Engineer: The target is FabG, a 3-oxoacyl-[acyl-carrier-protein] reductase from Enterobacteriaceae, possibly just one domain: MTERIALVTGGSRGLGKNAALKLADKGVGILLTWNSSQQEALDVVREIEQKGMKAAALQLNVGDVTHFDAFARQVEEKLHEVWQRSSFDYLLNNAGVGLYAPLC

The starting nanobody, numbered sequentially rather than by antibody convention: EVQLLESGGGLVQPGGSLRLSCAASGRGSSIFAMGWFRQAPGKGREFVATIEWSSGTTYYGDSVKGRFTISRDNSKNTAYLQMNSLRAEDTAVYYCAALMVTRTASGSSVLRSYWGQGTQVTVSS

Backbone model:
């Protein structure tokens, strides 16, 4: 059975954290991003793992040129490491944009 | 098949203004972030400005803060860089860059970066 994966921006606190936890309750694996506090992000990952779901965290700094290419690579690497995949299924933008579901 | 279409460069006097634009296209793709980077002759590529697409959050390089403004128009998949109070040291090739969410054939998504061909900006009296 293929596990669904959501990329959740700003998922270490606030609305992004709440959305990530709710998706994990529904059996969705979570790859979340953080900017300023790695520990908050790791705490959310631990909480999701305690629910029996896989999770990982990545720093996102879209203001740094070295991070555009590196971030895309880091996402691919984490998907491979944790889920043995190269792609994800859902994108949750924390900044007030609604959930996106992929459609064929 | 993501394409970045850049425009708006040119020659301008010191103290003048220019506006760059960069439009992203590609079926099955959406913008995660866009920005500009620049390269002057004999120098490395320098970060100028970035906008995170969903939030509108902006970031600026120290050399352009207060003079340049990045913005977006979601309906046109286009970012704009308003460059005010231009100086000779702003002379460079300006490259648009985008971080895109691209749909795969299987219906899942990947994150990929794309770069434009570059637009010359020259500030000279």
């Amino acid at each position: 059975m293929t596990e669904r994966i959501a990329l959740v921006t700003g998922g270490s606190r606030g609305l992004g954290k709440n959305a990530a936890l709710k998706l994990a309750d529904k059996g969705v694996g979570i790859l979340l991003t953080w900017n300023s506090s790695q520990q908050e992000a790791l705490d959310v990952v631990r909480e999701i793992e305690q629910k029996g779901m896989k999770a990982a965290a990545l720093q996102l700094n879209v203001g740094d040129v070295t991070h555009f290419d590196a971030f895309a690579r880091q996402v691919e690497e984490k998907l491979h490491e944790v889920w043995q995949r190269s792609s994800f299924d859902y994108l949750l933008n924390n900044a007030g944009v609604g959930l996106y579901a992929p459609l064929c | 098949e993501v394409q970045l279409l850049e425009s708006g460069g040119g020659l301008v006097q010191p103290g003048g203004s220019l506006r760059l634009s960069c439009a992203a296209s590609g079926r099955g793709s959406s913008i995660f972030a866009m920005g500009w980077f620049r390269q002057a002759p004999g120098k490395g590529r320098e970060f100028v400005a970035t906008i995170e697409w969903s939030s509108g959050t902006t970031y600026y390089g120290d050399s352009v803060k207060g003079r340049f403004t990045i913005s977006r128009d979601n309906s046109k998949n286009t970012a704009y860089l308003q460059m005010n109070s231009l100086r000779a040291e702003d002379t460079a090739v300006y490259y648009c860059a985008a971080l895109m969410v691209t749909r795969t054939a299987s219906g899942s998504s990947v994150l990929r970066s794309y770069w434009g061909q570059g637009t010359q900006v020259t500030v000279s009296s």

Where does it sit?

Analyst: On a largely hydrophobic patch, including the target's helical Phe68 and Phe71, strand residue Leu91, and loop residues Val62 and Phe88. Polar Asp69, Ser87 and Asn93 lie alongside. All structures and outcomes here are computed, none measured. Each variant is compared with the parent, the best design so far.

Engineer: Binder Tyr59 in CDR2 rests on target Val62 and Gly63, and Ser108 in CDR3 hydrogen-bonds to target Ser87. Is binding impaired by Y59I with S108G?

Analyst: No, it's predicted to be preserved, and the parent stays. Ile59 covers the same residues, while Gly108 gives up a hydrogen bond that seems dispensable.

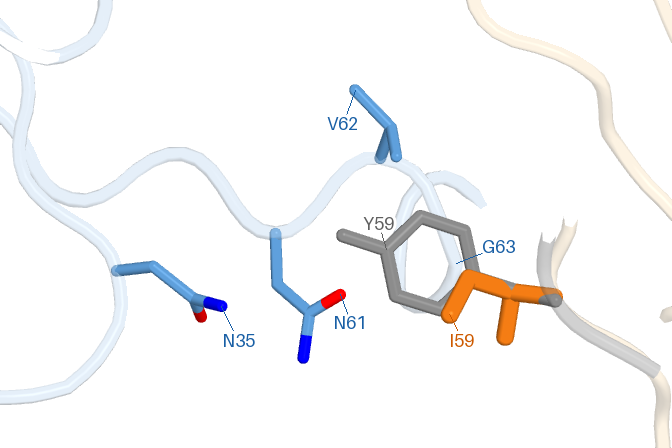
Y59I beside target Val62 and Gly63, with the old side chain gray, the new one orange and target residues blue. The close-ups each come from a single predicted structure, whose polar contacts are dashed; the text counts only contacts that most of the models share.

Engineer: Binder Glu52 grazes target Val62, and Ser109 pairs backbones with target Phe88. Suppose E52Y and S109L were present. Would this be a poorer binder?

Analyst: No, a better one in the prediction, and it becomes the parent. Tyr52 lies against target Leu60 and Val62. Leu109 keeps the backbone bond and reaches target Tyr90. Both cover more hydrophobic surface, so either could explain the gain.

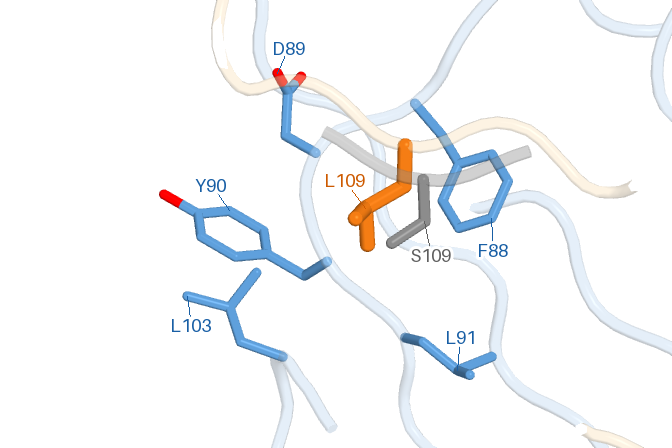
S109L near target Phe88 and Tyr90.

Engineer: Binder Leu111 contacts target Phe71, Ala72 and Val75. Ser113 touches target Phe68 and hydrogen-bonds to Asp69. What is the expected affinity change for L111Q with S113G?

Analyst: A large decrease. Gln111 retains only Phe71, and Gly113 hardly reaches the helix. A polar amide probably suits this greasy surface poorly, though the missing serine may matter too.

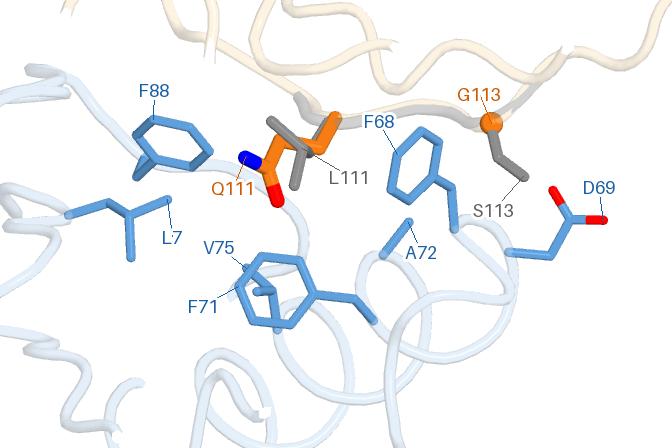
L111Q and S113G near target Phe68, Asp69 and Phe71.

Engineer: Binder Ser54 touches target Tyr100, and Leu109 lies on target Phe88 and Tyr90. Do S54D and L109V impair binding?

Analyst: Yes, the prediction has it impaired. The shorter Val109 keeps the backbone bond but loses Tyr90, and Asp54 only skims target Asn93. The reduced packing may outweigh new hydrogen bonds elsewhere in CDR2.

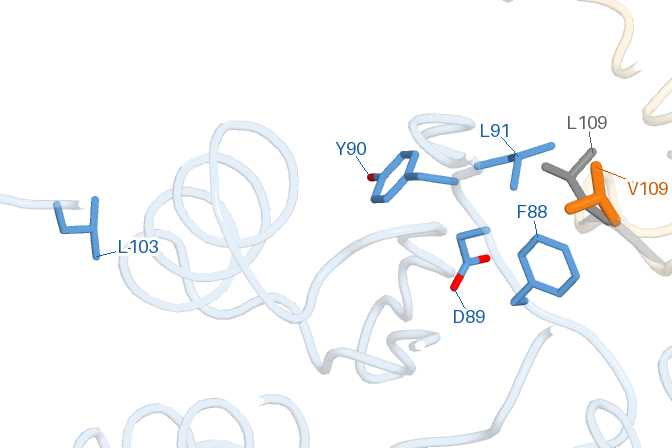
L109V beside target Phe88 and Tyr90.

Engineer: Binder Phe32 in CDR1 contacts target Thr9, Phe71 and Asn93, and Ala97 touches target Phe68. Leu109 and Ser113 sit as before. Would F32G, A97F, L109I and S113F make a poorer binder?

Analyst: Yes, a poorer one as modelled, with a shifted pose. Ile109 keeps leucine's contacts and Phe97 still meets Phe68, but Gly32 loses the ring's packing and Phe113 cannot hydrogen-bond to target Asp69. Removing bulk in one place while adding it elsewhere may unseat the binder.

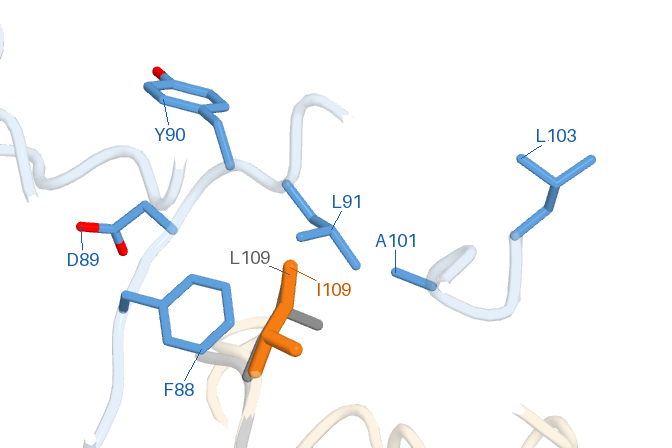
L109I near target Phe88, Tyr90 and Ala101.

Engineer: Binder Ala97 and Leu99 both touch target Phe68. How is affinity expected to change with A97L and L99Y?

Analyst: It falls sharply. Leu97 stays on Phe68, and Tyr99 adds hydrogen bonds to the helix backbone, but binder Ser113 loses its hold on target Phe68 and Asp69. Enlarging both side chains may crowd the helix.

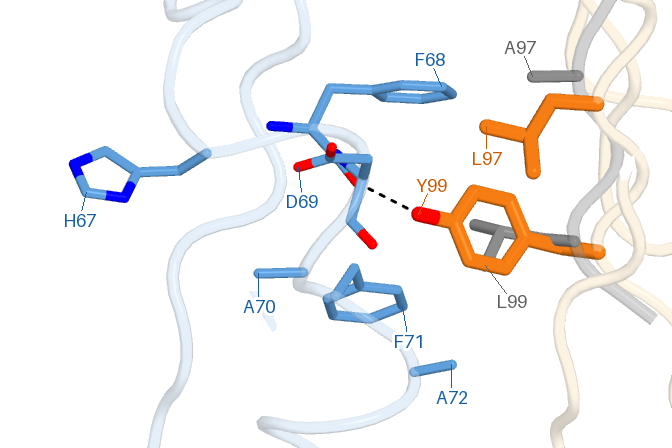
L99Y and A97L around target Phe68, Asp69 and Phe71.

Engineer: Binder Ile31 has no consistent target contact, while Ser113 hydrogen-bonds to target Asp69. Is binding impaired by I31P with S113A?

Analyst: Not at all; it's predicted to be enhanced, and both swaps carry forward. Ala113 fits against target Phe68 and Asp69 without the hydrogen bond, and the binder's framework gains contacts with target Asp64 and Thr66. Pro31 makes no steady contact but might stiffen CDR1. Neither swap is isolated.

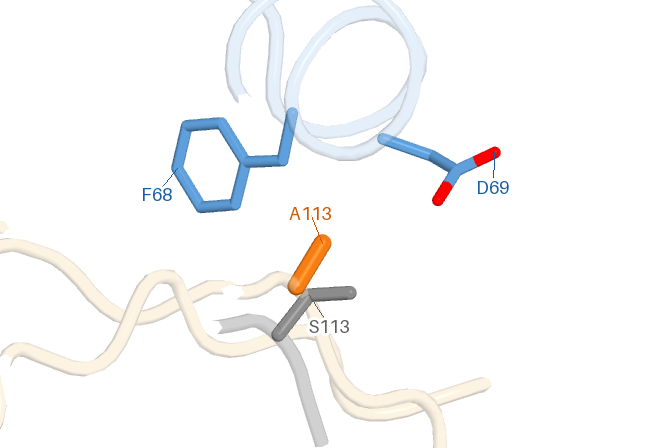
S113A beside target Phe68 and Asp69.

Engineer: Binder Ser54 now hydrogen-bonds to target Asn93, and Thr57 brushes target Gly96. Suppose S54A and T57S were present. Would binding be poorer?

Analyst: No, about as good by prediction, so the parent stands. Ala54 still touches Asn93, and Ser57 has no regular partner. Neither original contact appears to contribute much.

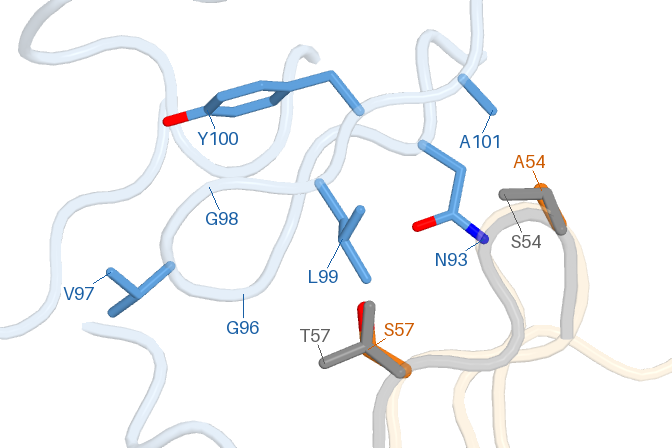
S54A and T57S near target Asn93 and Gly96.

Engineer: Binder Tyr52 touches target Val62 and bonds to its backbone, Ser54 bonds to target Asn93, Ser55 grazes target Gly96, and Thr102 has no steady partner. What change is expected from Y52E, S54A, S55Y and T102I?

Analyst: An affinity increase, giving a new parent. The restored Glu52 touches Val62 and takes over hydrogen bonding to Asn93 as Ala54 recedes. Tyr55 lies against target Asn93 and Ala95, while Ile102 stays clear. A polar partner and a ring around Asn93 plausibly help, but the credit can't be divided.

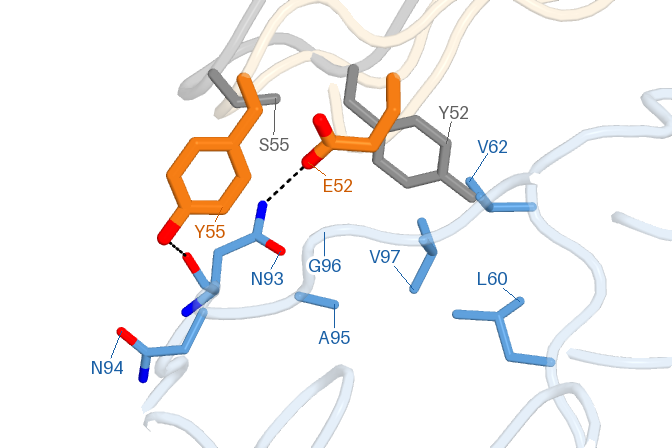
Y52E and S55Y around target Val62, Asn93 and Ala95.

Engineer: Binder Gly35 skims target Val65, and Tyr59 covers target Val62 and Gly63. Leu109 and Leu111 share target Phe88, with Leu111 also on Leu7 and Phe71. Do G35V, Y59L, L109R and L111D impair binding?

Analyst: Yes, severely in the prediction, and the pose moves. Val35 reaches target Phe68, but the other new residues scarcely touch the target, and the backbone bond to Phe88 disappears. Putting charges where leucines met hydrophobic surface is the likeliest cause.

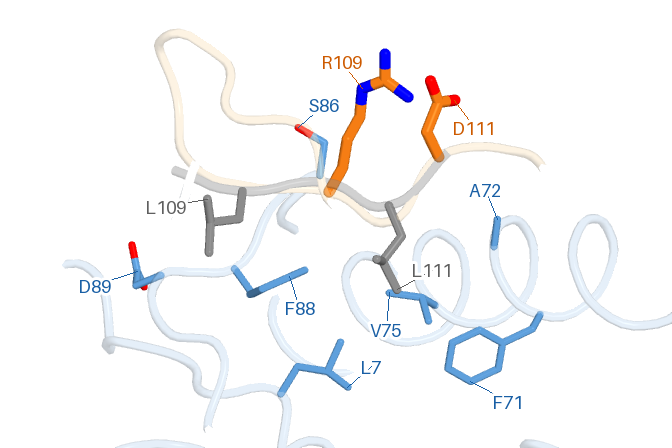
L111D and L109R near target Leu7, Phe71 and Phe88.

Engineer: Binder Ser108 hydrogen-bonds to target Ser87, which Val110 also touches. Would S108W with V110H make a poorer binder?

Analyst: Yes, a poorer one as computed. Trp108 leans on Ser87 without that bond, while His110 bonds to the backbone of target Ser86. The contacts don't clearly explain the drop; large rings may suit this polar loop poorly.

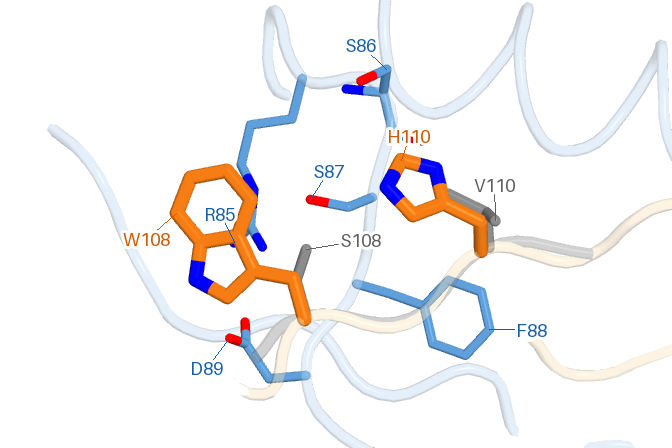
S108W and V110H beside target Ser86 and Ser87.

Engineer: Binder Tyr55 lies on target Asn93 and Ala95, Thr57 and Thr58 have no steady partners, and Ala113 meets target Phe68 and Asp69. What is the expected affinity change for Y55L, T57F, T58W and A113E?

Analyst: A decrease. Both new rings reach target Tyr100, but Leu55 moves to target Asn94, and binder Glu52 loses its bond to Asn93. Glu113 also places a negative charge beside Asp69, which probably repels it.

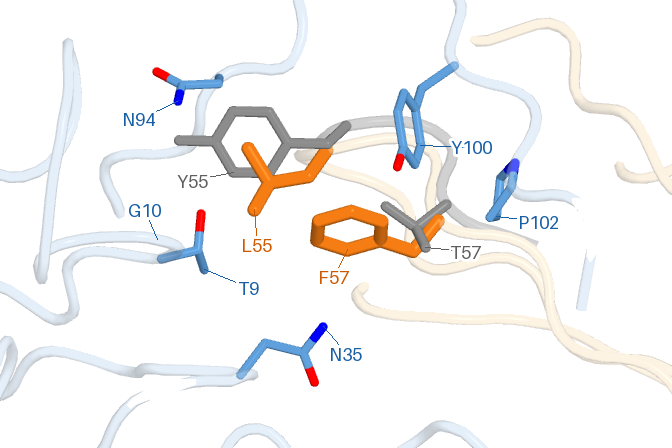
Y55L and T57F near target Asn94 and Tyr100, with the old binder laid onto the new pose.

Engineer: Binder Phe32 now spans target Thr9, Leu60, Val62, Leu91 and Asn93. Leu111 contacts target Leu7, Phe71 and Phe88. Is binding impaired by F32Y with L111F?

Analyst: No, it's modelled as preserved, and the parent remains. Phe111 adds target Ala72 and Val75, while Tyr32 keeps only Thr9 and Val62. A gain and a loss may cancel.

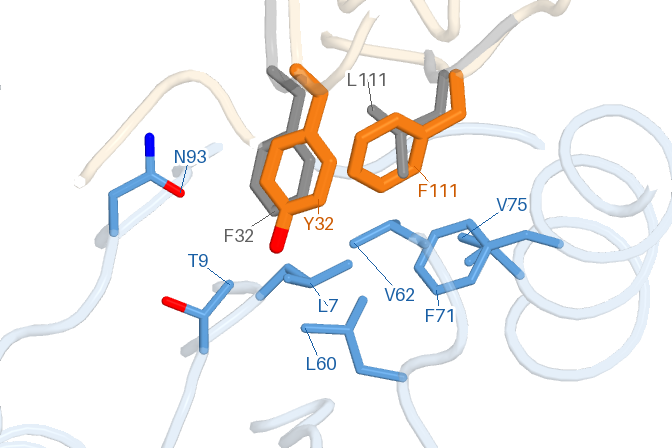
L111F and F32Y among target Leu7, Thr9, Val62 and Phe71.

Engineer: Binder Ala54 just brushes target Asn93, and Ser108 bonds to target Ser87. Suppose A54S and S108G were present. Would this be a poorer binder?

Analyst: No, it's predicted to be about as good, and isn't carried forward. Ser54 regains its hydrogen bond to Asn93 as Gly108 drops the one to Ser87. Both bonds again look optional.

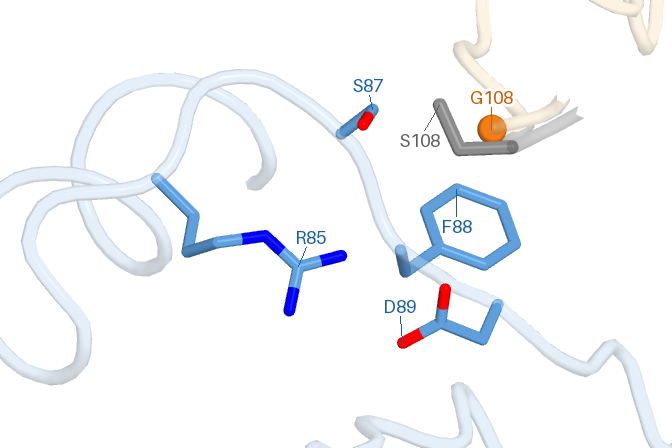
S108G near target Ser87 and Phe88.

Engineer: Binder Ala97 now touches target Val65, Ser108 bonds to target Ser87, Arg112 grazes target Ala72, and Ala113 meets target Phe68 and Asp69. What is expected of A97L, S108N, R112M and A113K?

Analyst: A large loss of affinity, even though Lys113 forms a salt bridge with Asp69. Asn108 keeps the hydrogen bond, and Met112 remains peripheral. Leu97 meets Phe68, while the binder's framework loses contact with target Asp64 and Thr66. Extra bulk at 97 or 113 may disturb how the helix sits.

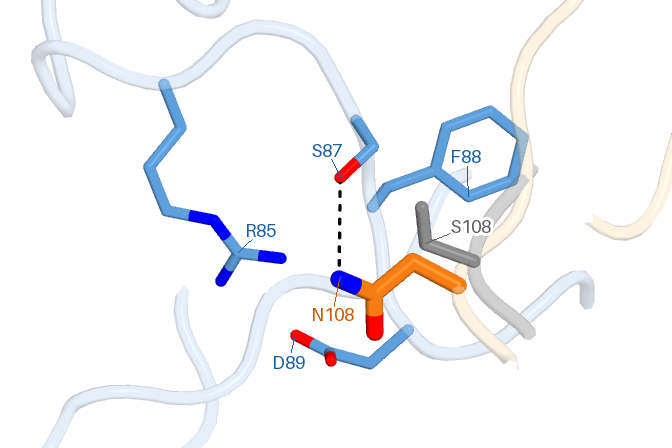
S108N beside target Ser87 and Phe88.

Engineer: Binder Phe32 has its broad footprint, Ala33 touches target Phe68, Ala98 barely does, and Glu52 bonds to target Asn93. Do F32L, A33L, E52T and A98V impair binding?

Analyst: Yes, according to the prediction. Leu32 retains only target Leu91 and Asn93, Thr52 loses contact, and Val98 adds nothing. Leu33 picks up target Leu60 and Val62, apparently too little compensation.

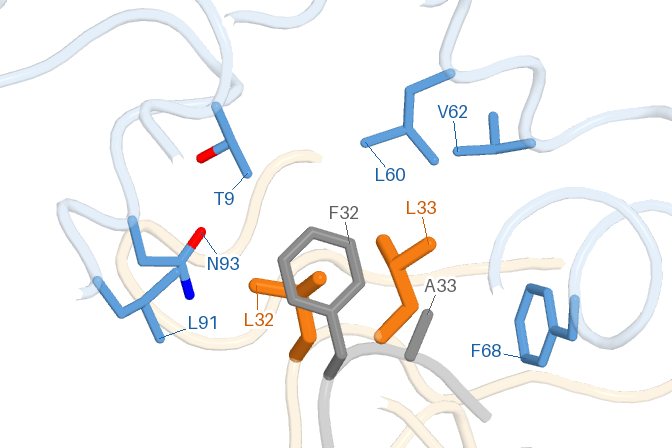
F32L and A33L near target Leu60, Val62, Phe68 and Leu91.

Engineer: Which design comes out best?

Analyst: The one carrying I31P, S54A, S55Y, T102I, S109L and S113A, with Glu52 restored. It has a confidently modelled interface and is predicted to bind far better than the start: EVQLLESGGGLVQPGGSLRLSCAASGRGSSPFAMGWFRQAPGKGREFVATIEWAYGTTYYGDSVKGRFTISRDNSKNTAYLQMNSLRAEDTAVYYCAALMVIRTASGSLVLRAYWGQGTQVTVSS

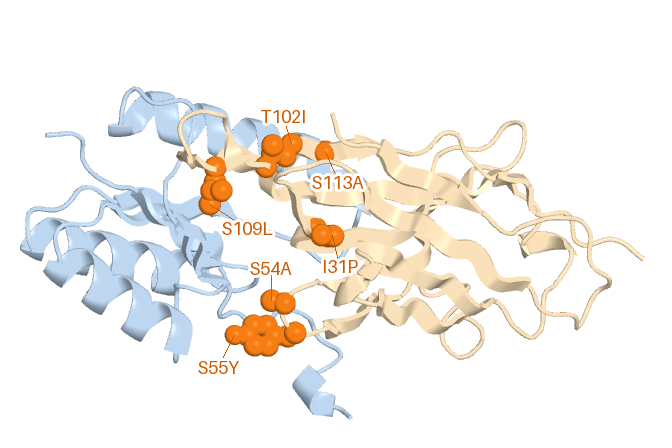
The whole final complex, target pale blue and binder pale orange, with side chains that differ from the start as orange spheres.

Engineer: What does this target want from a binder?

Analyst: The predictions favor hydrophobic cover, though swaps made together leave individual roles uncertain. On the binder, that means an aromatic ring at 32 by target Thr9 and Val62, leucine at 99 on target Phe68 and Phe71, and leucine or phenylalanine at 111 on target Leu7, Phe71 and Phe88. Leucine at 109 reaches target Tyr90 while its backbone pairs with Phe88. Binder Glu52 and Tyr55 suit the area around target Asn93, whereas the hydrogen bonds from 54 and 108 look optional.

They also favor keeping binder positions 97 and 113 small, with alanine against the target's helix. Avoid polar or charged side chains at 111, a charge at 109 or 113, loss of the ring at 32, and large rings together at 108 and 110. An added hydrogen bond or salt bridge doesn't appear to make up for disturbed packing.